# Minibinder variants against a gammaproteobacterial PDZ domain-containing protein

Target, a PDZ domain-containing protein from Gammaproteobacteria: MSGSGGGSFGGGGVQEIACDRLSFETQLSSPKPSVVAGINVGDVLFVAIEQQLAAQVVVIKHGNQVAGGITSPKMSRLLECMRQGTQYQATVLSKAGGQVTIRISP

Starting minibinder, 90 residues: HKTMLELFRQAYSERDALRIAREFRRVAEEEGVAGKAEELARTFFIRFLNVNPALGIDLRALPDEERQARIANAIFNFRSYIREYKEMQQ

Modelled complex:
């Protein structure tokens, strides 16, 4: 499996994974304390695209409130797959020391 | 290409930018990618800067305690970013 434009990070990169099989763990970037306080381990959160002036970003939402963003190196493939219509969810794996670990999956 | 320090100066005071640059270099060394520290830090931090406006966050306007907590989060996230990057290389 190949054919993605430049941006491959080496053999077997995430860009070769089918969108319905793309799954990974990452940390919330810039978590909002007020929103995170209402989130529990095991909760399922929304994964959404937000348009910023110069770029699209992926954010994680608890209901209508943005809880944090995504800075994973896998974000480019995730965006590509979301633009193609694949829906994703974020499951909370842990909350420790003000950090939130999630699993993003179809 | 901007250096990691030049990028950190966009979001932080000089003192904080120097501290974060030192911490990012230390994390890259600990994770075995010291030779790519500038490249990885630049790519990560551009994404980090793009996320903050989506959350309604202006790092320069935050109270010091909250700003320091978000710096700690950035450093933590950079380590996770490096680990994910290394997994993609395998």
């Amino acid at each position: 499996m190949s054919g993605s434009g430049g941006g491959s990070f080496g053999g077997g990169g995430v860009q070769e994974i089918a969108c319905d099989r793309l799954s990974f763990e990452t940390q919330l970037s810039s978590p909002k304390p007020s929103v995170v306080a209402g989130i529990n381990v095991g909760d399922v959160l929304f994964v959404a695209i937000e348009q910023q002036l110069a770029a699209q970003v992926v954010v994680i939402k608890h209901g209508n409130q943005v809880a944090g963003g995504i800075t994973s190196p896998k974000m480019s493939r995730l965006l590509e797959c979301m633009r193609q219509g694949t829906q994703y969810q974020a499951t909370v794996l842990s909350k420790a020391g003000g950090q939130v670990t999630i699993r993003i999956s179809p | 290409h901007k250096t990691m320090l030049e990028l950190f100066r966009q979001a932080y005071s000089e003192r904080d930018a120097l501290r974060i640059a030192r911490e990012f270099r230390r994390v890259a060394e600990e994770e075995g990618v010291a030779g790519k520290a500038e490249e990885l830090a630049r790519t990560f931090f551009i994404r980090f800067l793009n996320v903050n406006p989506a959350l309604g966050i202006d790092l320069r306007a935050l109270p010091d305690e909250e700003r320091q907590a978000r710096i700690a989060n950035a450093i933590f996230n950079f380590r996770s970013y490096i680990r994910e990057y290394k997994e993609m290389q395998q």

The site comprised the target's Phe24–Gln27 strand, the following loop around Ser30, a strand surface around Val57 and Gly69, and the Thr71–Met75 stretch, along with Gln52 and Gln99. The binder met it with helices 3 and 4. All structures and binding effects here were computed, and would need testing by experiment. Each mutant was compared with the baseline, the best design up to that point.

## The target's Pro73 region and Gly69 surface

The first mutant combined Y81R and Q89R in helix 4. Binder Tyr81 had rested against target Thr71, Ser72 and Pro73, while Gln89 had no stable partner. The mutant ranked far worse and could not be placed reliably on the target. Replacing a flat ring with a flexible, charged chain was the likelier cause, although the mutations were not separated.

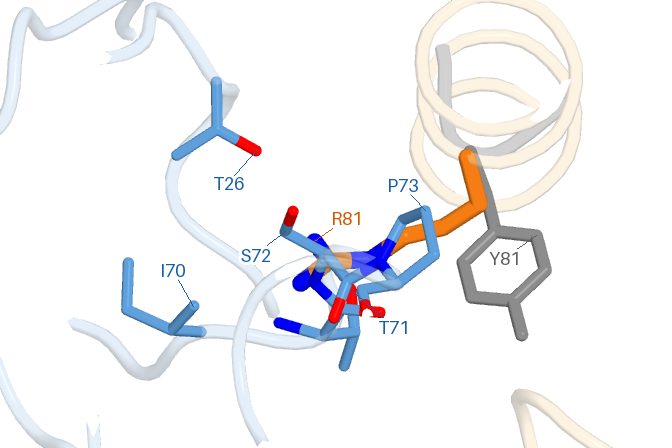
Y81R laid onto the earlier design's pose near target Thr71, Ser72 and Pro73, with the old side chain gray, the new one orange and target residues blue. Throughout, dashed lines are the polar contacts of just the one model drawn; some don't hold up in repeat predictions, and the text doesn't count them.

E84V replaced a helix 4 glutamate that hydrogen-bonded to target Thr26 and Ser72 and lay against Pro73. It was computed to be strongly unfavorable, and no dependable binding arrangement emerged. Valine's short side chain cannot accept hydrogen bonds, which suggested that those bonds helped position the helix.

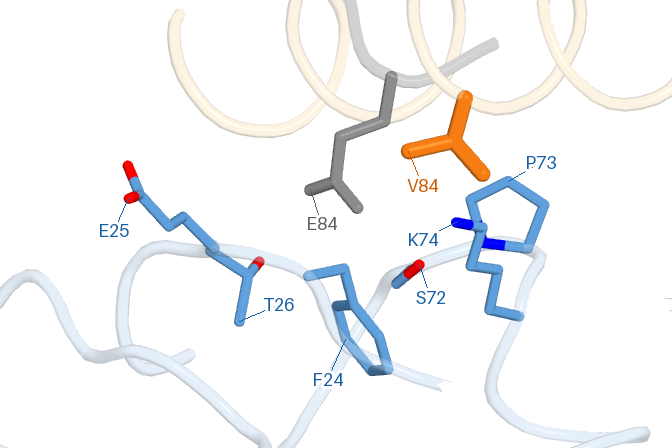
E84V beside target Thr26, Ser72, Pro73 and Lys74.

V51W enlarged a helix 3 valine that sat over target Gly69. The modelled interaction got much weaker. Tryptophan spread across target Ser29, Ser30, Val57, Val59, Gly68 and Gly69, but binder Leu55 lost its contact with Gly68 and its backbone hydrogen bond to target Lys32. The ring probably crowded a surface that already fitted closely.

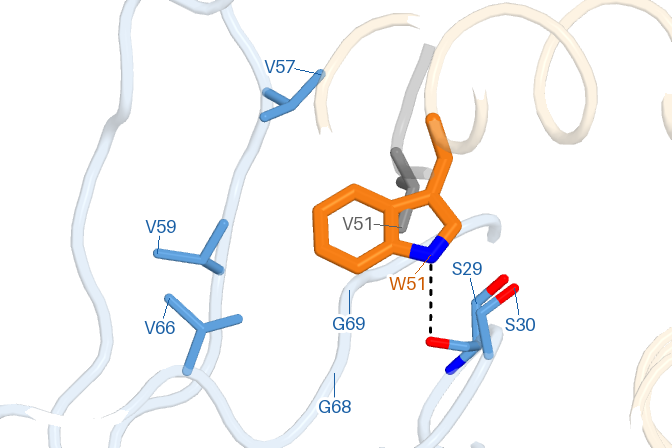
V51W among target Ser29, Ser30, Val57, Val59 and Gly69.

A72M and M88R came together in helix 4, where Ala72 had grazed target Gln99 and Met88 had covered target Pro73 and Lys74. The pair ranked far worse. Met72 found no lasting partner, Arg88 only skimmed the patch that methionine had covered, and binder Glu87 lost its salt bridge to Lys74. Trading nonpolar contact for a positive charge beside that lysine was a plausible cause, though A72M may have contributed.

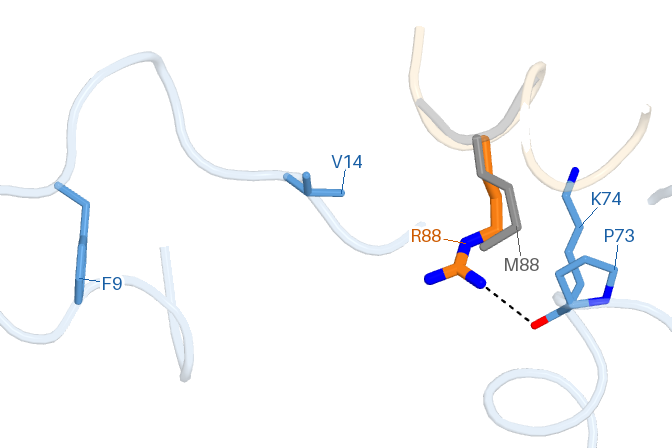
M88R near target Pro73 and Lys74.

Y85L and E87R changed a helix 4 tyrosine that brushed target Pro73 and the glutamate paired with target Lys74. The ranking stayed about level, and neither mutation was kept. Leu85 touched target Phe9 and Pro73, Arg87 had no steady partner, and binder Asn73 and Tyr81 lost some packing. Either the salt bridge mattered little, or gains and losses cancelled.

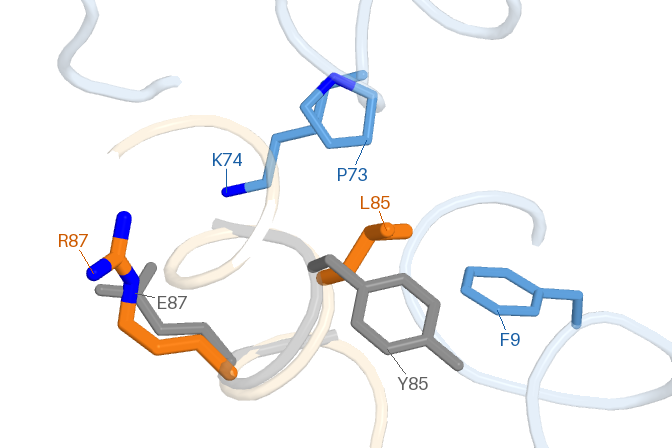
Y85L and E87R with target Phe9, Pro73 and Lys74.

Q89F altered a glutamine near the binder's C terminus that made no persistent target contact. It was computed to be neutral. Phenylalanine also failed to engage, probably because the position lay outside the interface. Binder Arg70 lost its hydrogen bond to the target Pro31 backbone at no evident cost.

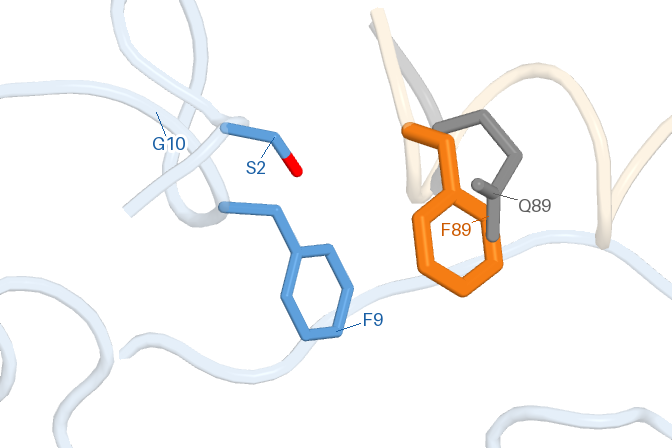
Q89F with target Ser2, Phe9 and Gly10.

V51F put a different aromatic in place of the valine over target Gly69. This mutant ranked worse, although phenylalanine reached target Ser29, Val57 and Thr71 as well as Gly69. Glycine lets a partner helix approach closely, and the larger penalty for tryptophan than for phenylalanine was consistent with limited room.

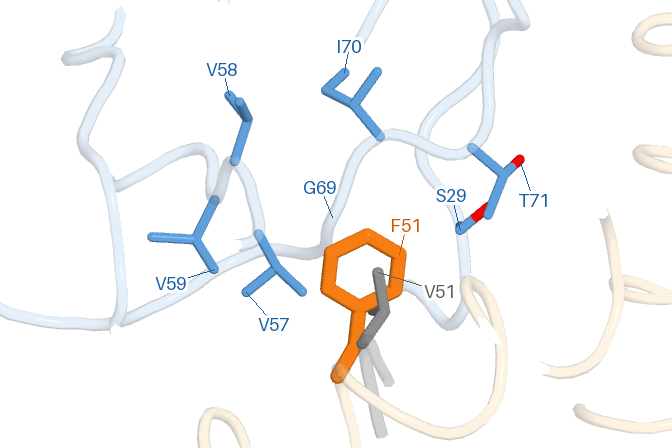
V51F against target Ser29, Val57, Gly69 and Thr71.

Y81M replaced the binder tyrosine lying along target Thr71, Ser72 and Pro73. The modelled interaction became far weaker, and the binder's placement was uncertain. Because methionine is nonpolar, hydrophobicity alone seemed insufficient here; the loop probably needed a broad, rigid ring against it.

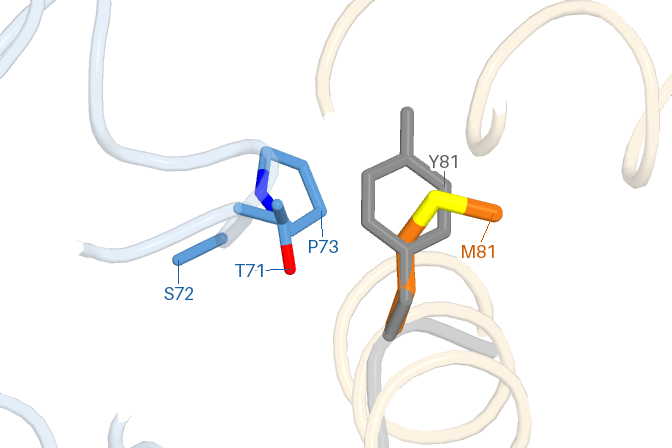
Y81M beside target Thr71, Ser72 and Pro73.

## The target's Ser30 loop and the interface rim

R70M and N73Q changed polar residues of helix 4. Arg70 had hydrogen-bonded to the target backbone at Ser30 and Pro31. Asn73 had bonded to that backbone at Leu28 and Ser30 and to target Gln99, while resting against Pro31 and Gln99. The pair was computed to be highly unfavorable and gave no trustworthy complex. Methionine cannot replace arginine's hydrogen bonds, and glutamine's extra carbon may have misplaced the amide; either could have been responsible.

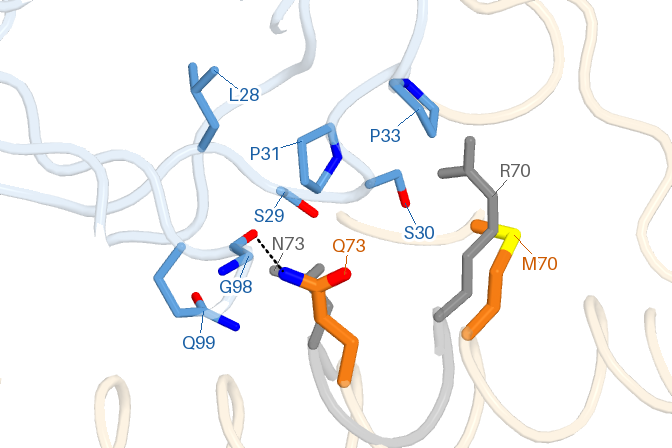
R70M and N73Q near target Leu28, Ser30, Pro31 and Gln99.

A54H and Y81F altered a helix 3 alanine touching target Gln52 and the tyrosine on target Thr71–Pro73. The mutant ranked about the same and was not carried forward. His54 hydrogen-bonded to target Glu50 and contacted Gln52 and Val57, while Phe81 preserved the tyrosine's contacts. The ring therefore appeared more important than its hydroxyl, unless histidine masked a loss.

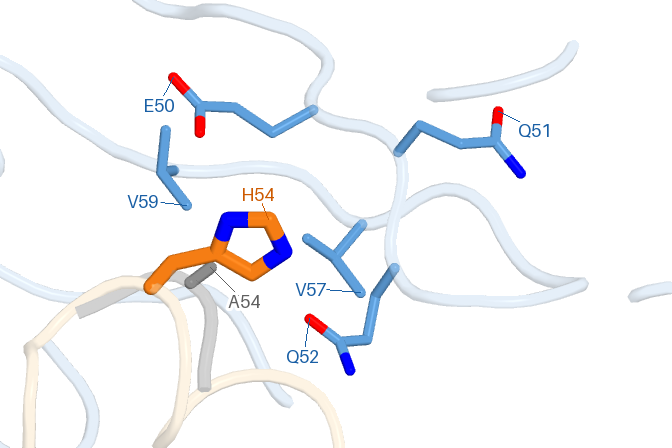
A54H with target Glu50, Gln52 and Val57.

L55Y was combined with M88Q. Leu55, in helix 3, had nestled against target Ser30, Val66 and Gly68, with its backbone bonded to target Lys32; Met88 had lain over target Pro73 and Lys74. The mutant ranked far worse, with no reliable bound structure. Tyrosine may have been too bulky for the leucine's place, or glutamine too polar for the proline surface.

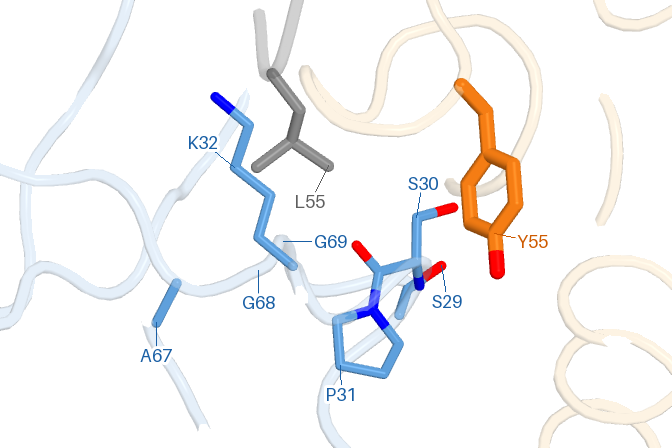
L55Y laid onto the earlier design's pose, near target Ser30, Lys32 and Gly68.

Y85W enlarged the helix 4 tyrosine that only just reached target Pro73. It was computed to be favorable and became the new baseline. Tryptophan made fuller contact with Pro73. Aromatic faces pair well with proline rings, and the larger indole probably closed a gap that tyrosine had left.

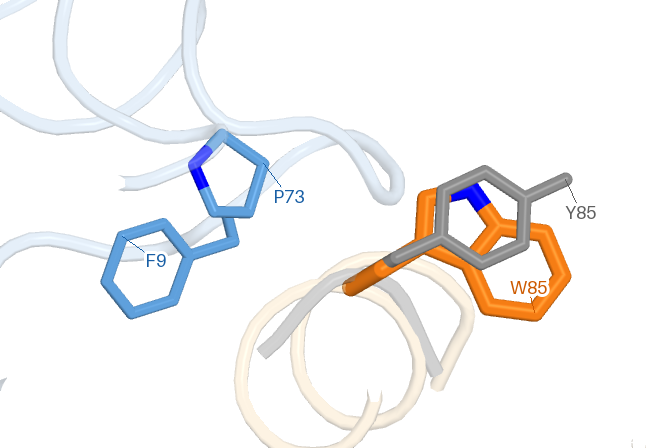
Y85W with target Phe9 and Pro73.

On the Y85W baseline, N73D replaced the asparagine bonded to target Gln99 and the backbone of Leu28 and Ser30. The modelled interaction got much weaker. Asp73 bonded only to Ser30 and the binder shifted: its Arg47 left target Thr71, Ser72 and Met75, while its Phe48 moved onto Thr71 and Met75. Aspartate is similar in size but charged and unable to donate hydrogen bonds, which likely undid the network.

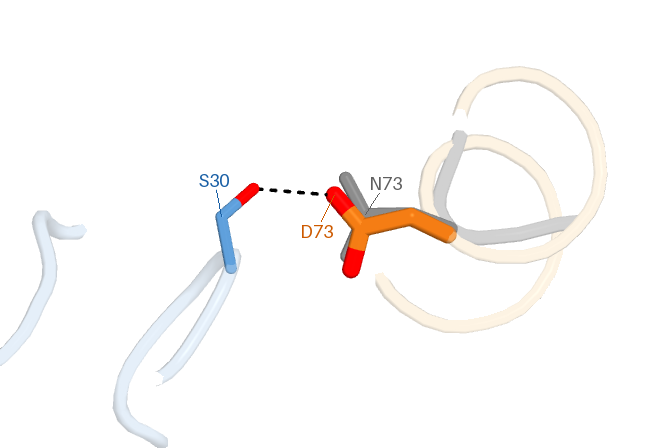
N73D beside target Ser30, with the old binder laid onto the new pose.

F76Q exchanged a helix 4 phenylalanine lying against target Gln27 and Gln99. The mutant ranked better, and F76Q joined Y85W in the baseline. Gln76 kept the Gln99 contact. Binder Asn77 gained hydrogen bonds to target Gln27 and Ser29, while binder Arg70, Asn73 and Asn77 gave up some bonds to the loop backbone. A slimmer, polar side chain may have suited these polar surroundings and let the helix resettle.

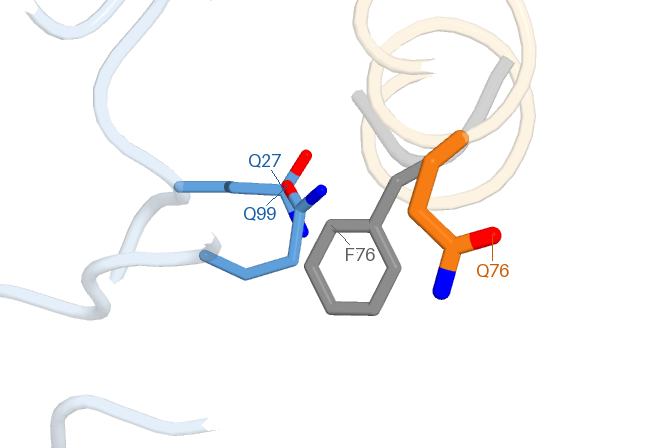
F76Q with target Gln27 and Gln99.

I57N changed an isoleucine in a binder loop that made only glancing contact with target Ser30. It was computed to be strongly unfavorable. Asn57 held no target contact, nearby binder Ala54 lost target Gln52, and Leu55 lost its bond to target Lys32. Binder Arg47 also left target Met75, and new contacts from binder Phe48 and Pro53 did not compensate. Isoleucine may have supported the end of helix 3 from within the binder.

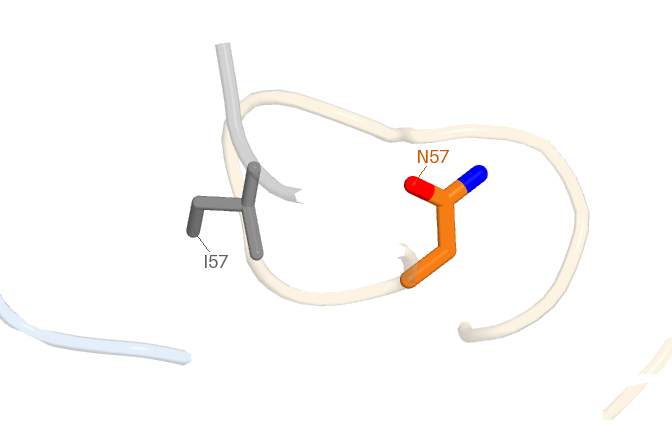
I57N with the old binder laid onto the new pose and no target residue close enough to draw.

Q89H again replaced the unengaged glutamine at the end of helix 4. The modelled interaction was essentially unchanged, so the baseline stood. Like phenylalanine, histidine found no lasting partner, as expected for a position outside the site.

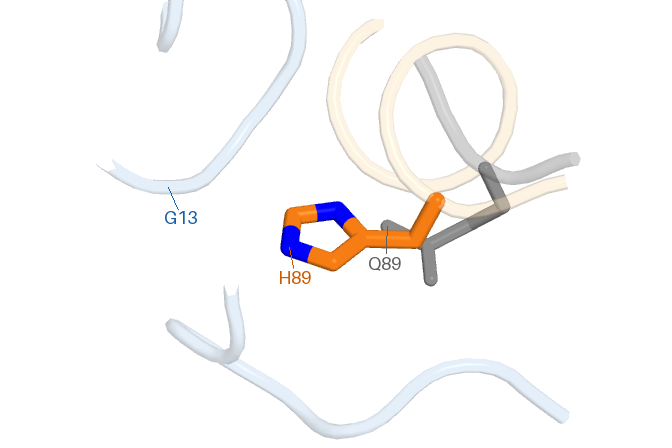
Q89H with target Gly13.

## The target's Thr71 and Gln27 regions

R47L and R70N replaced an arginine in each contacting helix. Arg47 had touched target Thr71 and Met75 and hydrogen-bonded to Ser76 and the Ser72 backbone; Arg70 by now only skirted target Ser30–Pro33. The modelled interaction got stronger, and both mutations entered the baseline. Leu47 retained just the Thr71 contact, and Asn70 hydrogen-bonded to Ser30. Binder Phe48 also reached Thr71, and Val51 reached target Val57, though binder Asn77 lost its backbone bond to target Gln27. Shorter side chains may have allowed a closer fit, but neither mutation could be credited alone.

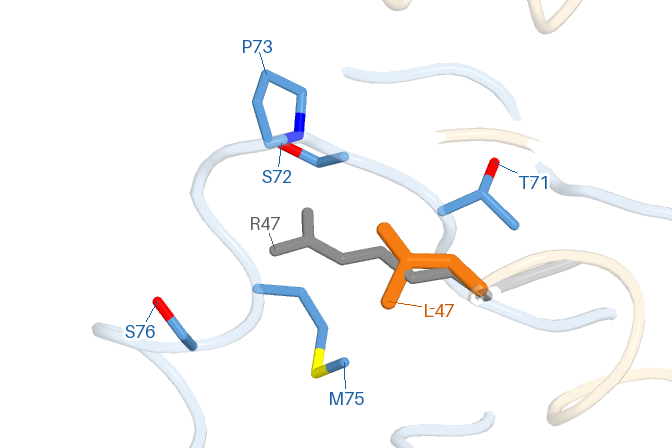
R47L near target Thr71, Ser72, Met75 and Ser76.

N77Q lengthened a helix 4 asparagine that hydrogen-bonded to target Gln27, Ser29 and the Leu28 backbone. The mutant ranked worse. Gln77 held only Ser29, binder Asn73 lost its bond to the target Ser30 backbone, and binder Phe48 left target Thr71. With the amide chemistry unchanged, the added length was the likely problem.

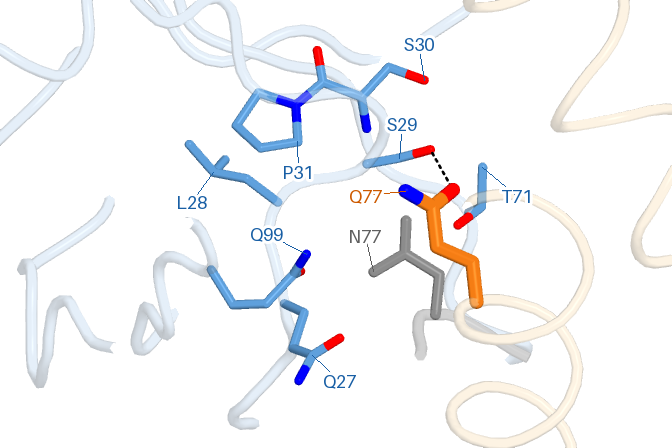
N77Q among target Gln27, Leu28, Ser29 and Ser30.

F44M and S80Y changed a helix 3 phenylalanine on target Thr71 and a helix 4 serine on target Gln27. The pair was computed to be about neutral and was not kept. Tyr80 extended over target Thr26, Gln27 and Thr101, but Met44 scarcely met Thr71, and binder Gln76 and Asn77 lost packing against target Gln99 and Ser29. Contact gained in one place may have been offset elsewhere.

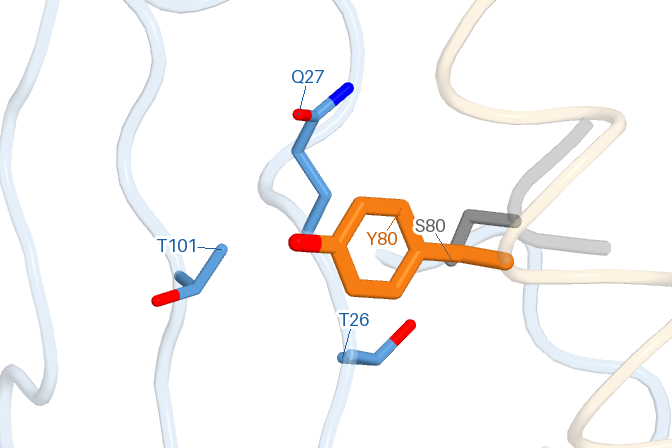
S80Y over target Thr26, Gln27 and Thr101.

## The whole interface

The best design carried R47L, R70N, F76Q and Y85W, and ranked far better than the start, with a confidently predicted interface.

Final sequence: HKTMLELFRQAYSERDALRIAREFRRVAEEEGVAGKAEELARTFFILFLNVNPALGIDLRALPDEERQANIANAIQNFRSYIREWKEMQQ

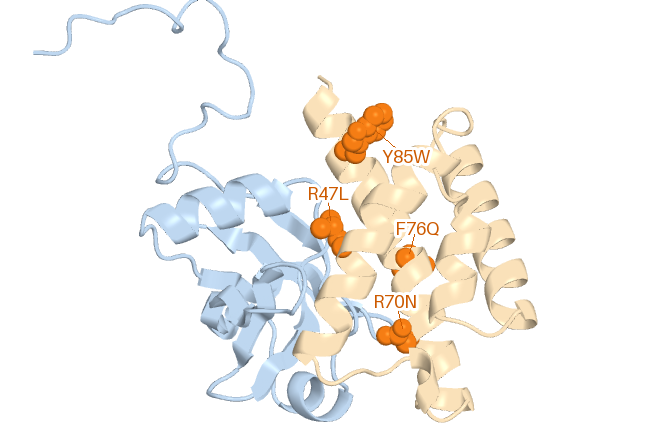
The final complex, with the target pale blue, the binder pale orange and side chains that differ from the start as orange spheres.

Along target Thr71–Lys74, the predictions favored an aromatic ring at binder position 81, tryptophan at 85 against Pro73, and glutamate at 84 to engage target Thr26, Ser72 and Lys74. Binder Met88 completed this patch; its polar replacements fared poorly, though only tested alongside other mutations.

Around target Gln27–Pro31 and Gln99, the predictions favored neutral amides of suitable length: binder Asn73 and Asn77 for hydrogen bonding, and Gln76 beside them. Binder Asn70 was favored jointly with Leu47, which sat with Phe44 and Phe48 on target Thr71. The target's Gly68–Gly69 surface was best matched by aliphatic Val51 and Leu55 on the binder, with Ile57 retained in the adjoining loop.

The predictions argued against large aromatics at binder position 51, losing the ring at 81 or the carboxylate at 84, a negative charge at 73, a longer amide at 77, and asparagine at 57. Position 89 appeared tolerant. Overall, they favored side chains matched to the site in shape and hydrogen bonding over those that simply touched more of the target.